Substitutions in a minibinder against a Spirosoma response regulator receiver protein

The starting design is a helical, 65-residue minibinder that lays its third helix against a mostly helical surface of its target, a response regulator receiver protein from Spirosoma.

Starting design: MTRKEIIQLLAEQLKEKGINVSAEKLDKFLDDNGISEKAIKWLEYFAKEYVDSLDDDELEELINN

Target: MSKATTRQKRKSNRLPILVIEDNADQWLIIRAVLNQCFPEVEPTWLNHTMQVRSYVDAQMRDNAKLPLLILMDLYLPTRSEGLDLLEFIKTHPTYRKMPVVVLSSSAAHEDMELAYGFSIASYIIKPGSFHDWLNCFYTFRRYWWDTVSLPLRYEA

The predicted pose of the binder on its target:
Amino acid sequence: MSKATTRQKRKSNRLPILVIEDNADQWLIIRAVLNQCFPEVEPTWLNHTMQVRSYVDAQMRDNAKLPLLILMDLYLPTRSEGLDLLEFIKTHPTYRKMPVVVLSSSAAHEDMELAYGFSIASYIIKPGSFHDWLNCFYTFRRYWWDTVSLPLRYEA
Amino acid sequence: MTRKEIIQLLAEQLKEKGINVSAEKLDKFLDDNGISEKAIKWLEYFAKEYVDSLDDDELEELINN
């Protein structure tokens, strides 16, 4: 039991990321692909926009370590709520510094334009098969772990 | 695969990690976590990865029930 959840590299010193996704079925996929493809991160799942606001407030009060990045859906459950949350993040005195990656089922050009209007780092369209999810998140890890996260791991 | 077969597959993955859970308890665990029939069908393709992603609290729930 303890060995299954306490493997050294997975348990010790994993870097926090936020995963904002209101759909439990989607979270089930996301947690599996992150664990397989990017075990160096520890995801915190937030499933409602008000929960995100409360979480950020608590993290500021506790002077907690900032996440490596924020992975969020654009529809939470509506686009309006997702864009409002993006605005909150990007106008927050501390969290505006966090890279935001949108992970969405929408391939609509308007949705991408609106999201990039908030200076997100990238827009990823949710894949249609688990195999494609793995390919997507191996690429995701290569970028964020190999090019972005190394300075952050050593800045403490 | 049927729902029952997929749940048995999940139970086998847990057993490989030293966790013995009945199919009935695992079925209830998935229901309690709001996992729909659509997501269950996806688990045919990533049962191991899902089981490997379960956190300490979730594993403790499965062991102690």

Just before helix 3, binder Ser36 hydrogen-bonds to target Asp25. Along the helix, binder Trp42, Leu43, Phe46 and Tyr50 cover a hydrophobic patch that includes target Leu28, Ile29, Phe130 and Trp133. Farther on, binder Ser53 and Glu58 engage target Arg31. All structures and outcomes here are computational predictions, not measurements.

1. Q: What does I19V, in a binder loop, do? A: It comes out ahead of the starting design in the prediction and is carried forward. Neither isoleucine nor the smaller valine steadily touches the target, so contacts do not explain the gain.

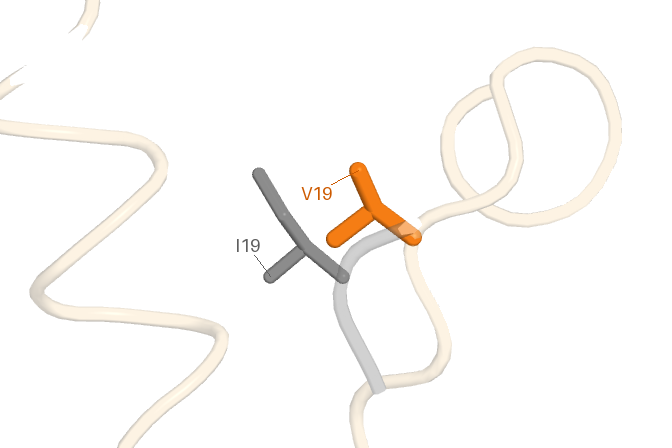
I19V, with the old side chain gray and the new orange; target residues, blue in close-ups, are too distant to appear. In every panel, a dashed line is a polar contact in that particular model; some don't hold up in repeat predictions, and the text doesn't count them.

2. Q: How does S36Q, in the loop before helix 3, fare? A: It scores far below the best design so far and is dropped. Ser36 makes backbone and side-chain hydrogen bonds with target Asp25, whereas the mutant cannot be placed reliably. Glutamine can also donate hydrogen bonds, but may be too long for this spot.

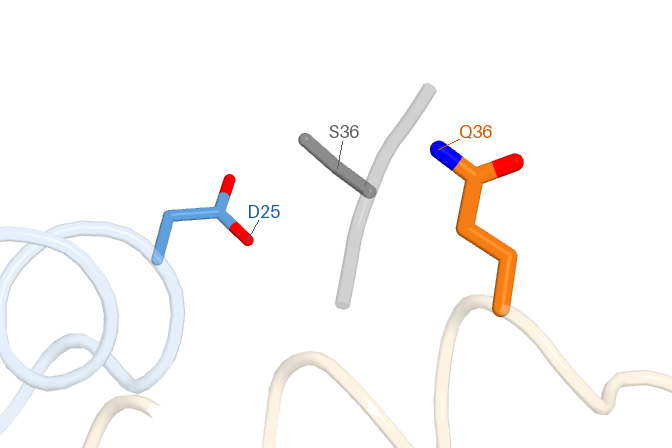
S36Q overlaid on the earlier pose, with target Asp25.

3. Q: What follows from A23P in helix 2 with A39G in helix 3? A: The pair is predicted to be beneficial, and both are kept. Binder position 23 has no stable target contact either way. Ala39 rests against target Asp25, while Gly39 forms a backbone hydrogen bond to it, perhaps because losing the methyl allows a closer approach. Binder Glu49 also leaves target Gln36. Neither substitution can be credited alone.

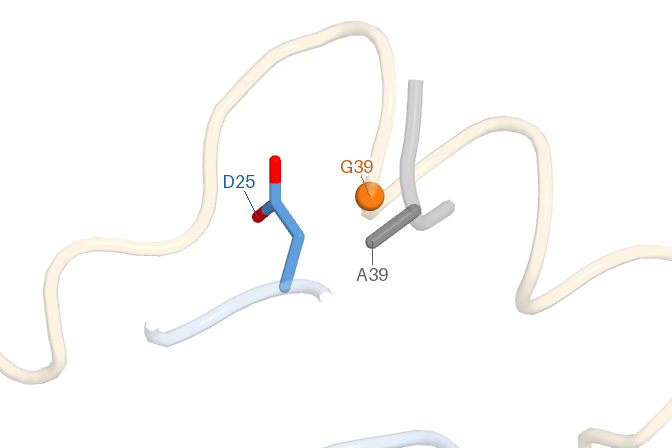
A39G beside target Asp25.

4. Q: And I40V, in helix 3? A: It is predicted to be neutral and is not retained. Neither side chain keeps contact with the target, which may be why trimming one carbon matters little.

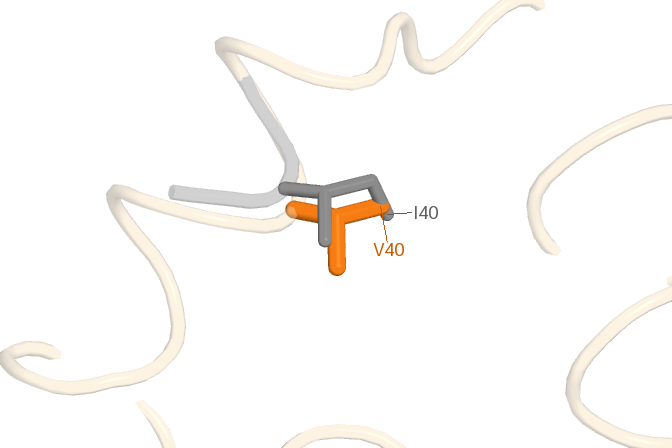
I40V, with no target residue near enough to draw.

5. Q: What happens with Y50R, in helix 3? A: It underperforms greatly in silico, so Tyr50 stays. The tyrosine lies against target Leu28 and Arg31, and the mutant has no dependable pose. Arginine removes the ring and would bring positive charge near target Arg31; either could contribute.

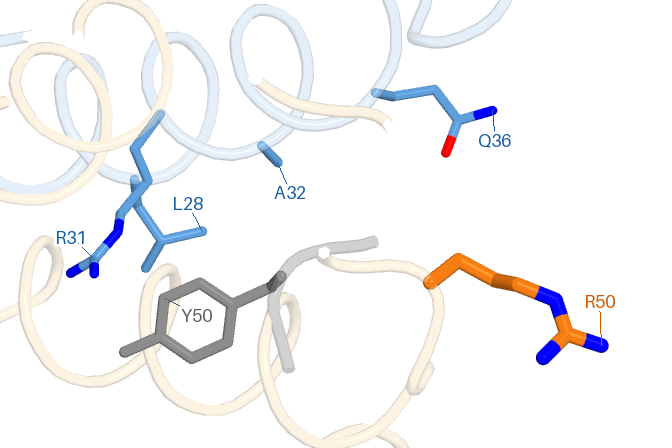
Y50R overlaid on the earlier pose, with target Leu28, Arg31, Ala32 and Gln36.

6. Q: What about Y50G at the same position? A: It comes out far behind in the prediction and is discarded. Glycine has no side chain to cover target Leu28 and Arg31, and placement is again uncertain. Since glycine is uncharged, the missing ring is a likelier shared cause than repulsion.

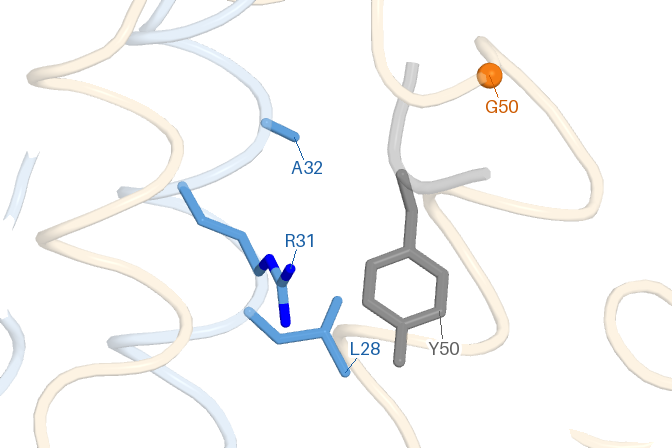
Y50G overlaid on the earlier pose, with target Leu28, Arg31 and Ala32.

7. Q: How do N33I in helix 2 and D56W in helix 4 fare together? A: They are predicted to weaken binding greatly, and neither is kept. Binder Asn33 only grazes target Ala24, Ile33 grazes target Ala24 and Trp45, and position 56 has no steady partner in either design. Yet the binder shifts: its Trp42 leaves target Gly128, Ser129 and Trp133, its Tyr45 and Tyr50 meet target Phe130, and Tyr50 also reaches target Leu134. Unseating Trp42 may be the cost, but which substitution causes it is unclear.

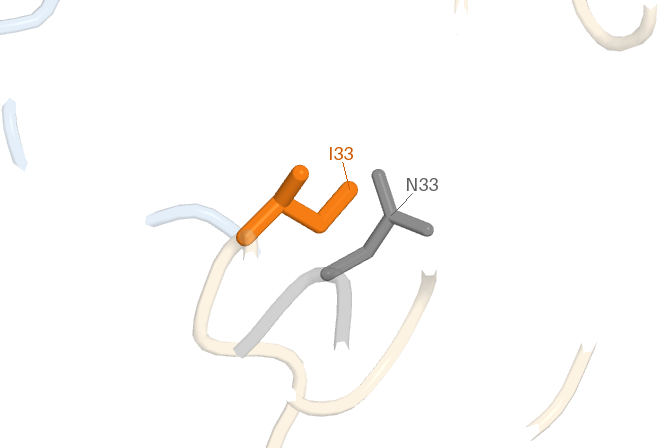
N33I, with no target residue close enough to show.

8. Q: What do D52Y and S53Y, late in helix 3, do? A: The mutant scores far below the best design so far and is set aside. Binder Asp52's backbone hydrogen bond to target Asn35 gives way to one between Tyr52 and target Arg7. Binder Tyr53 reaches target Arg7 and Ala32 and still touches Arg31 and Asn35, but lacks serine's side-chain hydrogen bond to Arg31. The pose moves, separating binder Tyr50 from target Arg31 and binder Glu49 from target Phe130. Two large rings may crowd this polar edge.

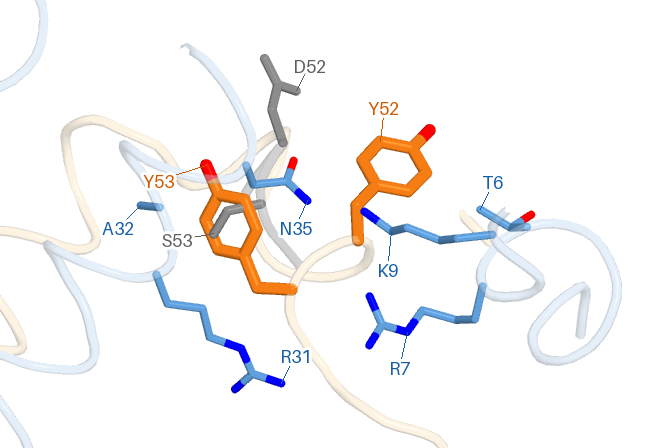
D52Y and S53Y with target Thr6, Arg7, Lys9, Arg31, Ala32 and Asn35.

9. Q: What is the effect of D55S, in a loop, with E58S, in helix 4? A: The pair is predicted to be deleterious and is dropped. Binder Asp55 brushes target Arg10 and Arg31, and binder Glu58 forms a salt bridge with Arg31; neither serine holds a contact. That arginine also loses its packing with binder Tyr50 and its backbone hydrogen bond with binder Ser53. Negative charge probably helps position it, though the two substitutions are not separated.

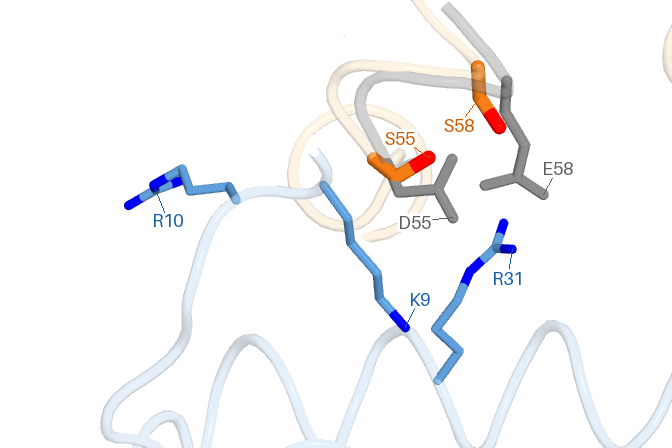
D55S and E58S with target Lys9, Arg10 and Arg31.

10. Q: How does Y50Q in helix 3 combine with E58Y in helix 4? A: The mutant underperforms by a wide margin in silico and is not kept. Gln50 gives up tyrosine's contacts with target Leu28 and Arg31, while Tyr58 leans on Arg31 in place of the salt bridge. In the shifted pose, binder Asp55 pairs with that arginine, but binder Trp42 loses target Gly128 and Trp133. This fits a need for the ring at position 50, although E58Y may contribute.

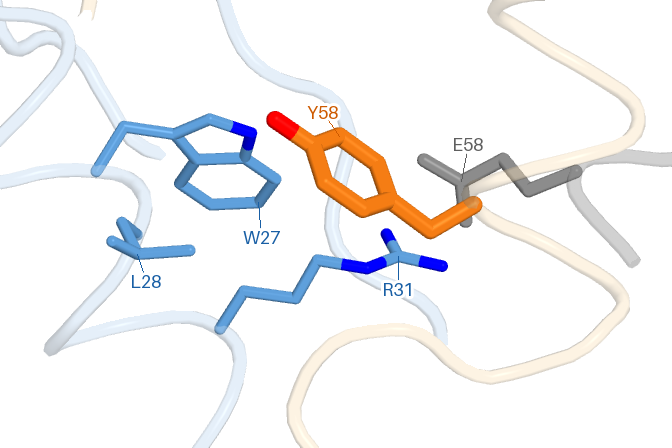
E58Y with target Trp27, Leu28 and Arg31.

11. Q: What about G34W with S36K, both in the loop before helix 3? A: They come out far behind in the prediction and are discarded. Binder Gly34 lightly touches target Ala24 and Asp25, and binder Ser36 hydrogen-bonds to Asp25; the mutant yields no trustworthy pose. Lysine could complement aspartate's charge, but this loop may lack room for large side chains.

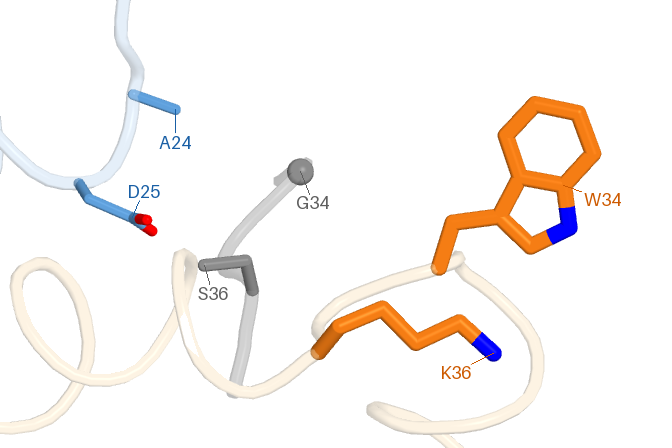
G34W and S36K overlaid on the earlier pose, with target Ala24 and Asp25.

12. Q: What does D31K, in helix 2, do? A: It scores about level with the best design so far and is not adopted. Neither residue steadily contacts the target, plausibly explaining why charge reversal is tolerated, though binder Trp42 loses touch with target Gly128.

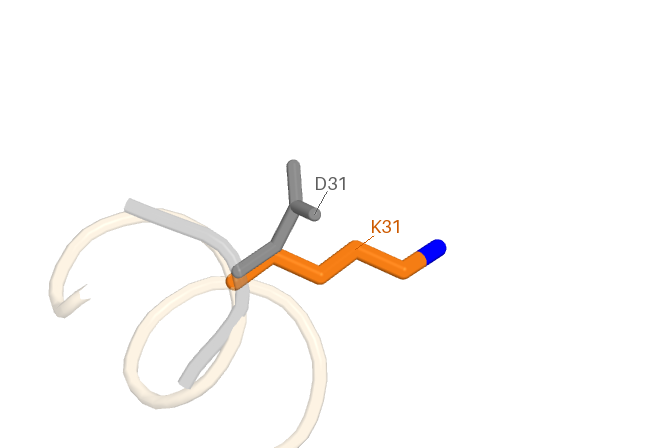
D31K, with no target residue within drawing range.

13. Q: What follows from E49K in helix 3 with D56S in helix 4? A: The pair is predicted to be strongly deleterious and is dropped. Binder Glu49 sits against target Phe130, binder Asp56 has no lasting contact, and the mutant's placement is unreliable. Lysine may suit this patch poorly, but D56S cannot be excluded.

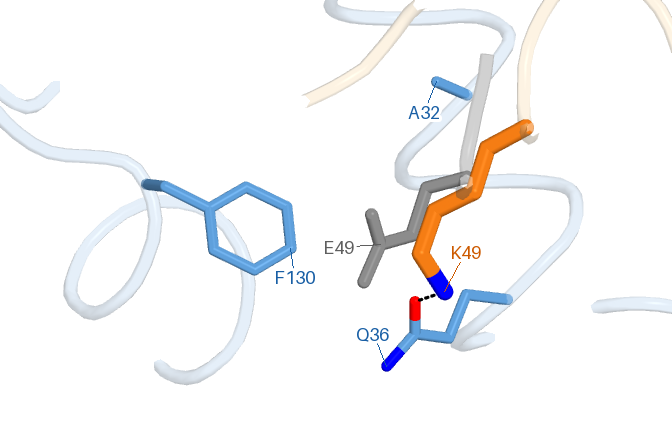
E49K with target Ala32, Gln36 and Phe130.

14. Q: How does E49L fare on its own? A: It outperforms the best design so far in silico and is carried forward. Leu49 keeps the contact with target Phe130 and adds target Gln36. Binder Tyr45 now reaches Phe130 too, and binder Phe46 trades target Leu28 and Ala32 for Val33 and Trp133. A nonpolar side chain probably suits this aromatic surface better than either charge, since it has no strongly bound water to shed.

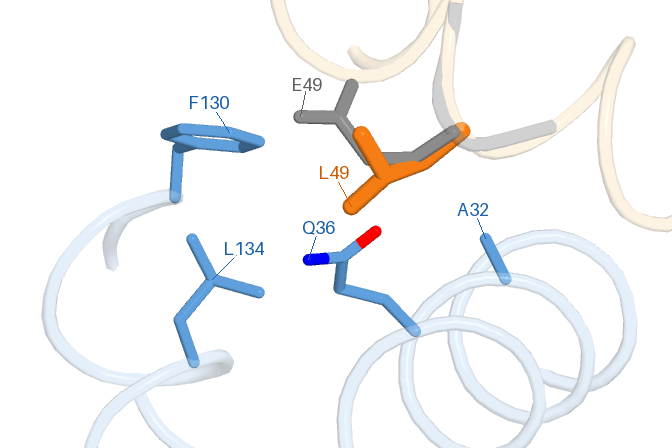
E49L with target Ala32, Gln36, Phe130 and Leu134.

15. Q: What happens with W42F, in helix 3? A: It is predicted to weaken binding, so Trp42 stays. Tryptophan spans target Ile29, Ser129 and Trp133, whereas phenylalanine meets Asp25 and Ile29. The smaller ring apparently cannot bridge these two segments of the target.

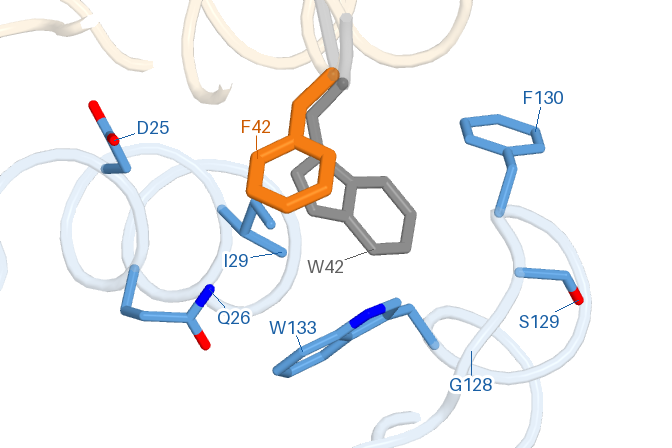
W42F with target Asp25, Gln26, Ile29, Gly128, Ser129, Phe130 and Trp133.

16. Q: And Y50P, in helix 3? A: It scores far below the best design so far and is set aside. The ring covering target Leu28 and Arg31 is gone, and no convincing pose emerges. Proline may also distort the helix, but ring loss fits every substitution tried here.

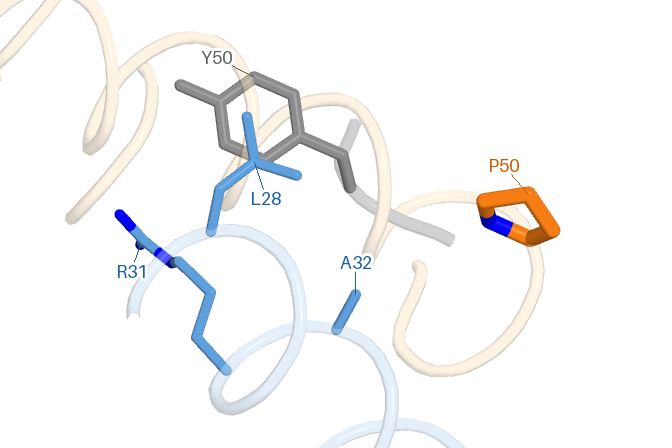
Y50P overlaid on the earlier pose, with target Leu28, Arg31 and Ala32.

17. Q: What do G34K, in the loop, and G39Q, in helix 3, do together? A: They are predicted to weaken binding greatly and are not kept. Binder Gly34 skims target Ala24 and Asp25, and binder Gly39 has a backbone hydrogen bond to Asp25. The mutant cannot be positioned with confidence, perhaps because either added side chain obstructs this close approach.

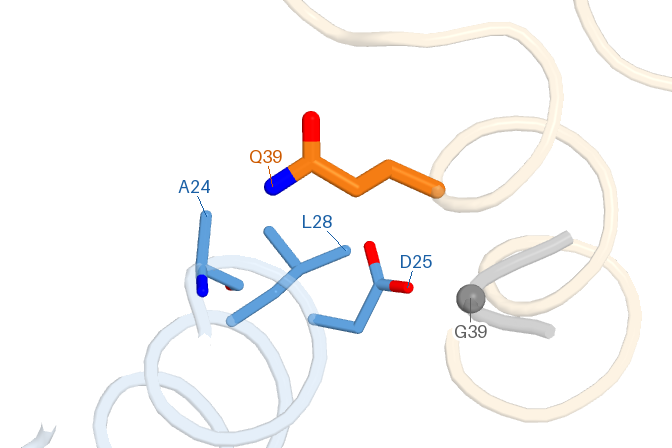
G39Q with target Ala24, Asp25 and Leu28.

The best design overall is mutant 14, carrying I19V, A23P, A39G and E49L. It comes out far ahead of the start in the prediction, with a confidently modelled interface.

Final design: MTRKEIIQLLAEQLKEKGVNVSPEKLDKFLDDNGISEKGIKWLEYFAKLYVDSLDDDELEELINN

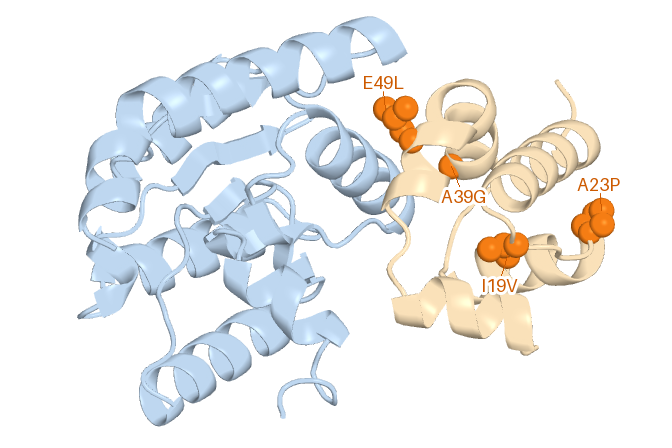
The final complex, with the target pale blue, the binder pale orange, and I19V, A23P, A39G and E49L as orange spheres.

The predictions favor a hydrophobic face on binder helix 3: a large ring at Trp42 to bridge target Ile29 and Trp133, nonpolar Leu49 against target Phe130, and aromatic Tyr50 over target Leu28 and Arg31. Binder Ile35, Leu43, Tyr45 and Phe46 add packing, though no mutant tests them.

Near target Asp25, the predictions favor small binder residues: Gly34, hydrogen-bonding Ser36 and Gly39. Around target Arg31 and Asn35, they favor binder Asp52, small polar Ser53 and acidic Glu58. Except for Ser36, these flanking preferences rest on paired substitutions. The changes to avoid are added bulk at either end of helix 3, a smaller ring at 42, loss of the ring at 50, removal of the acids near target Arg31, and possibly positive charge at 49.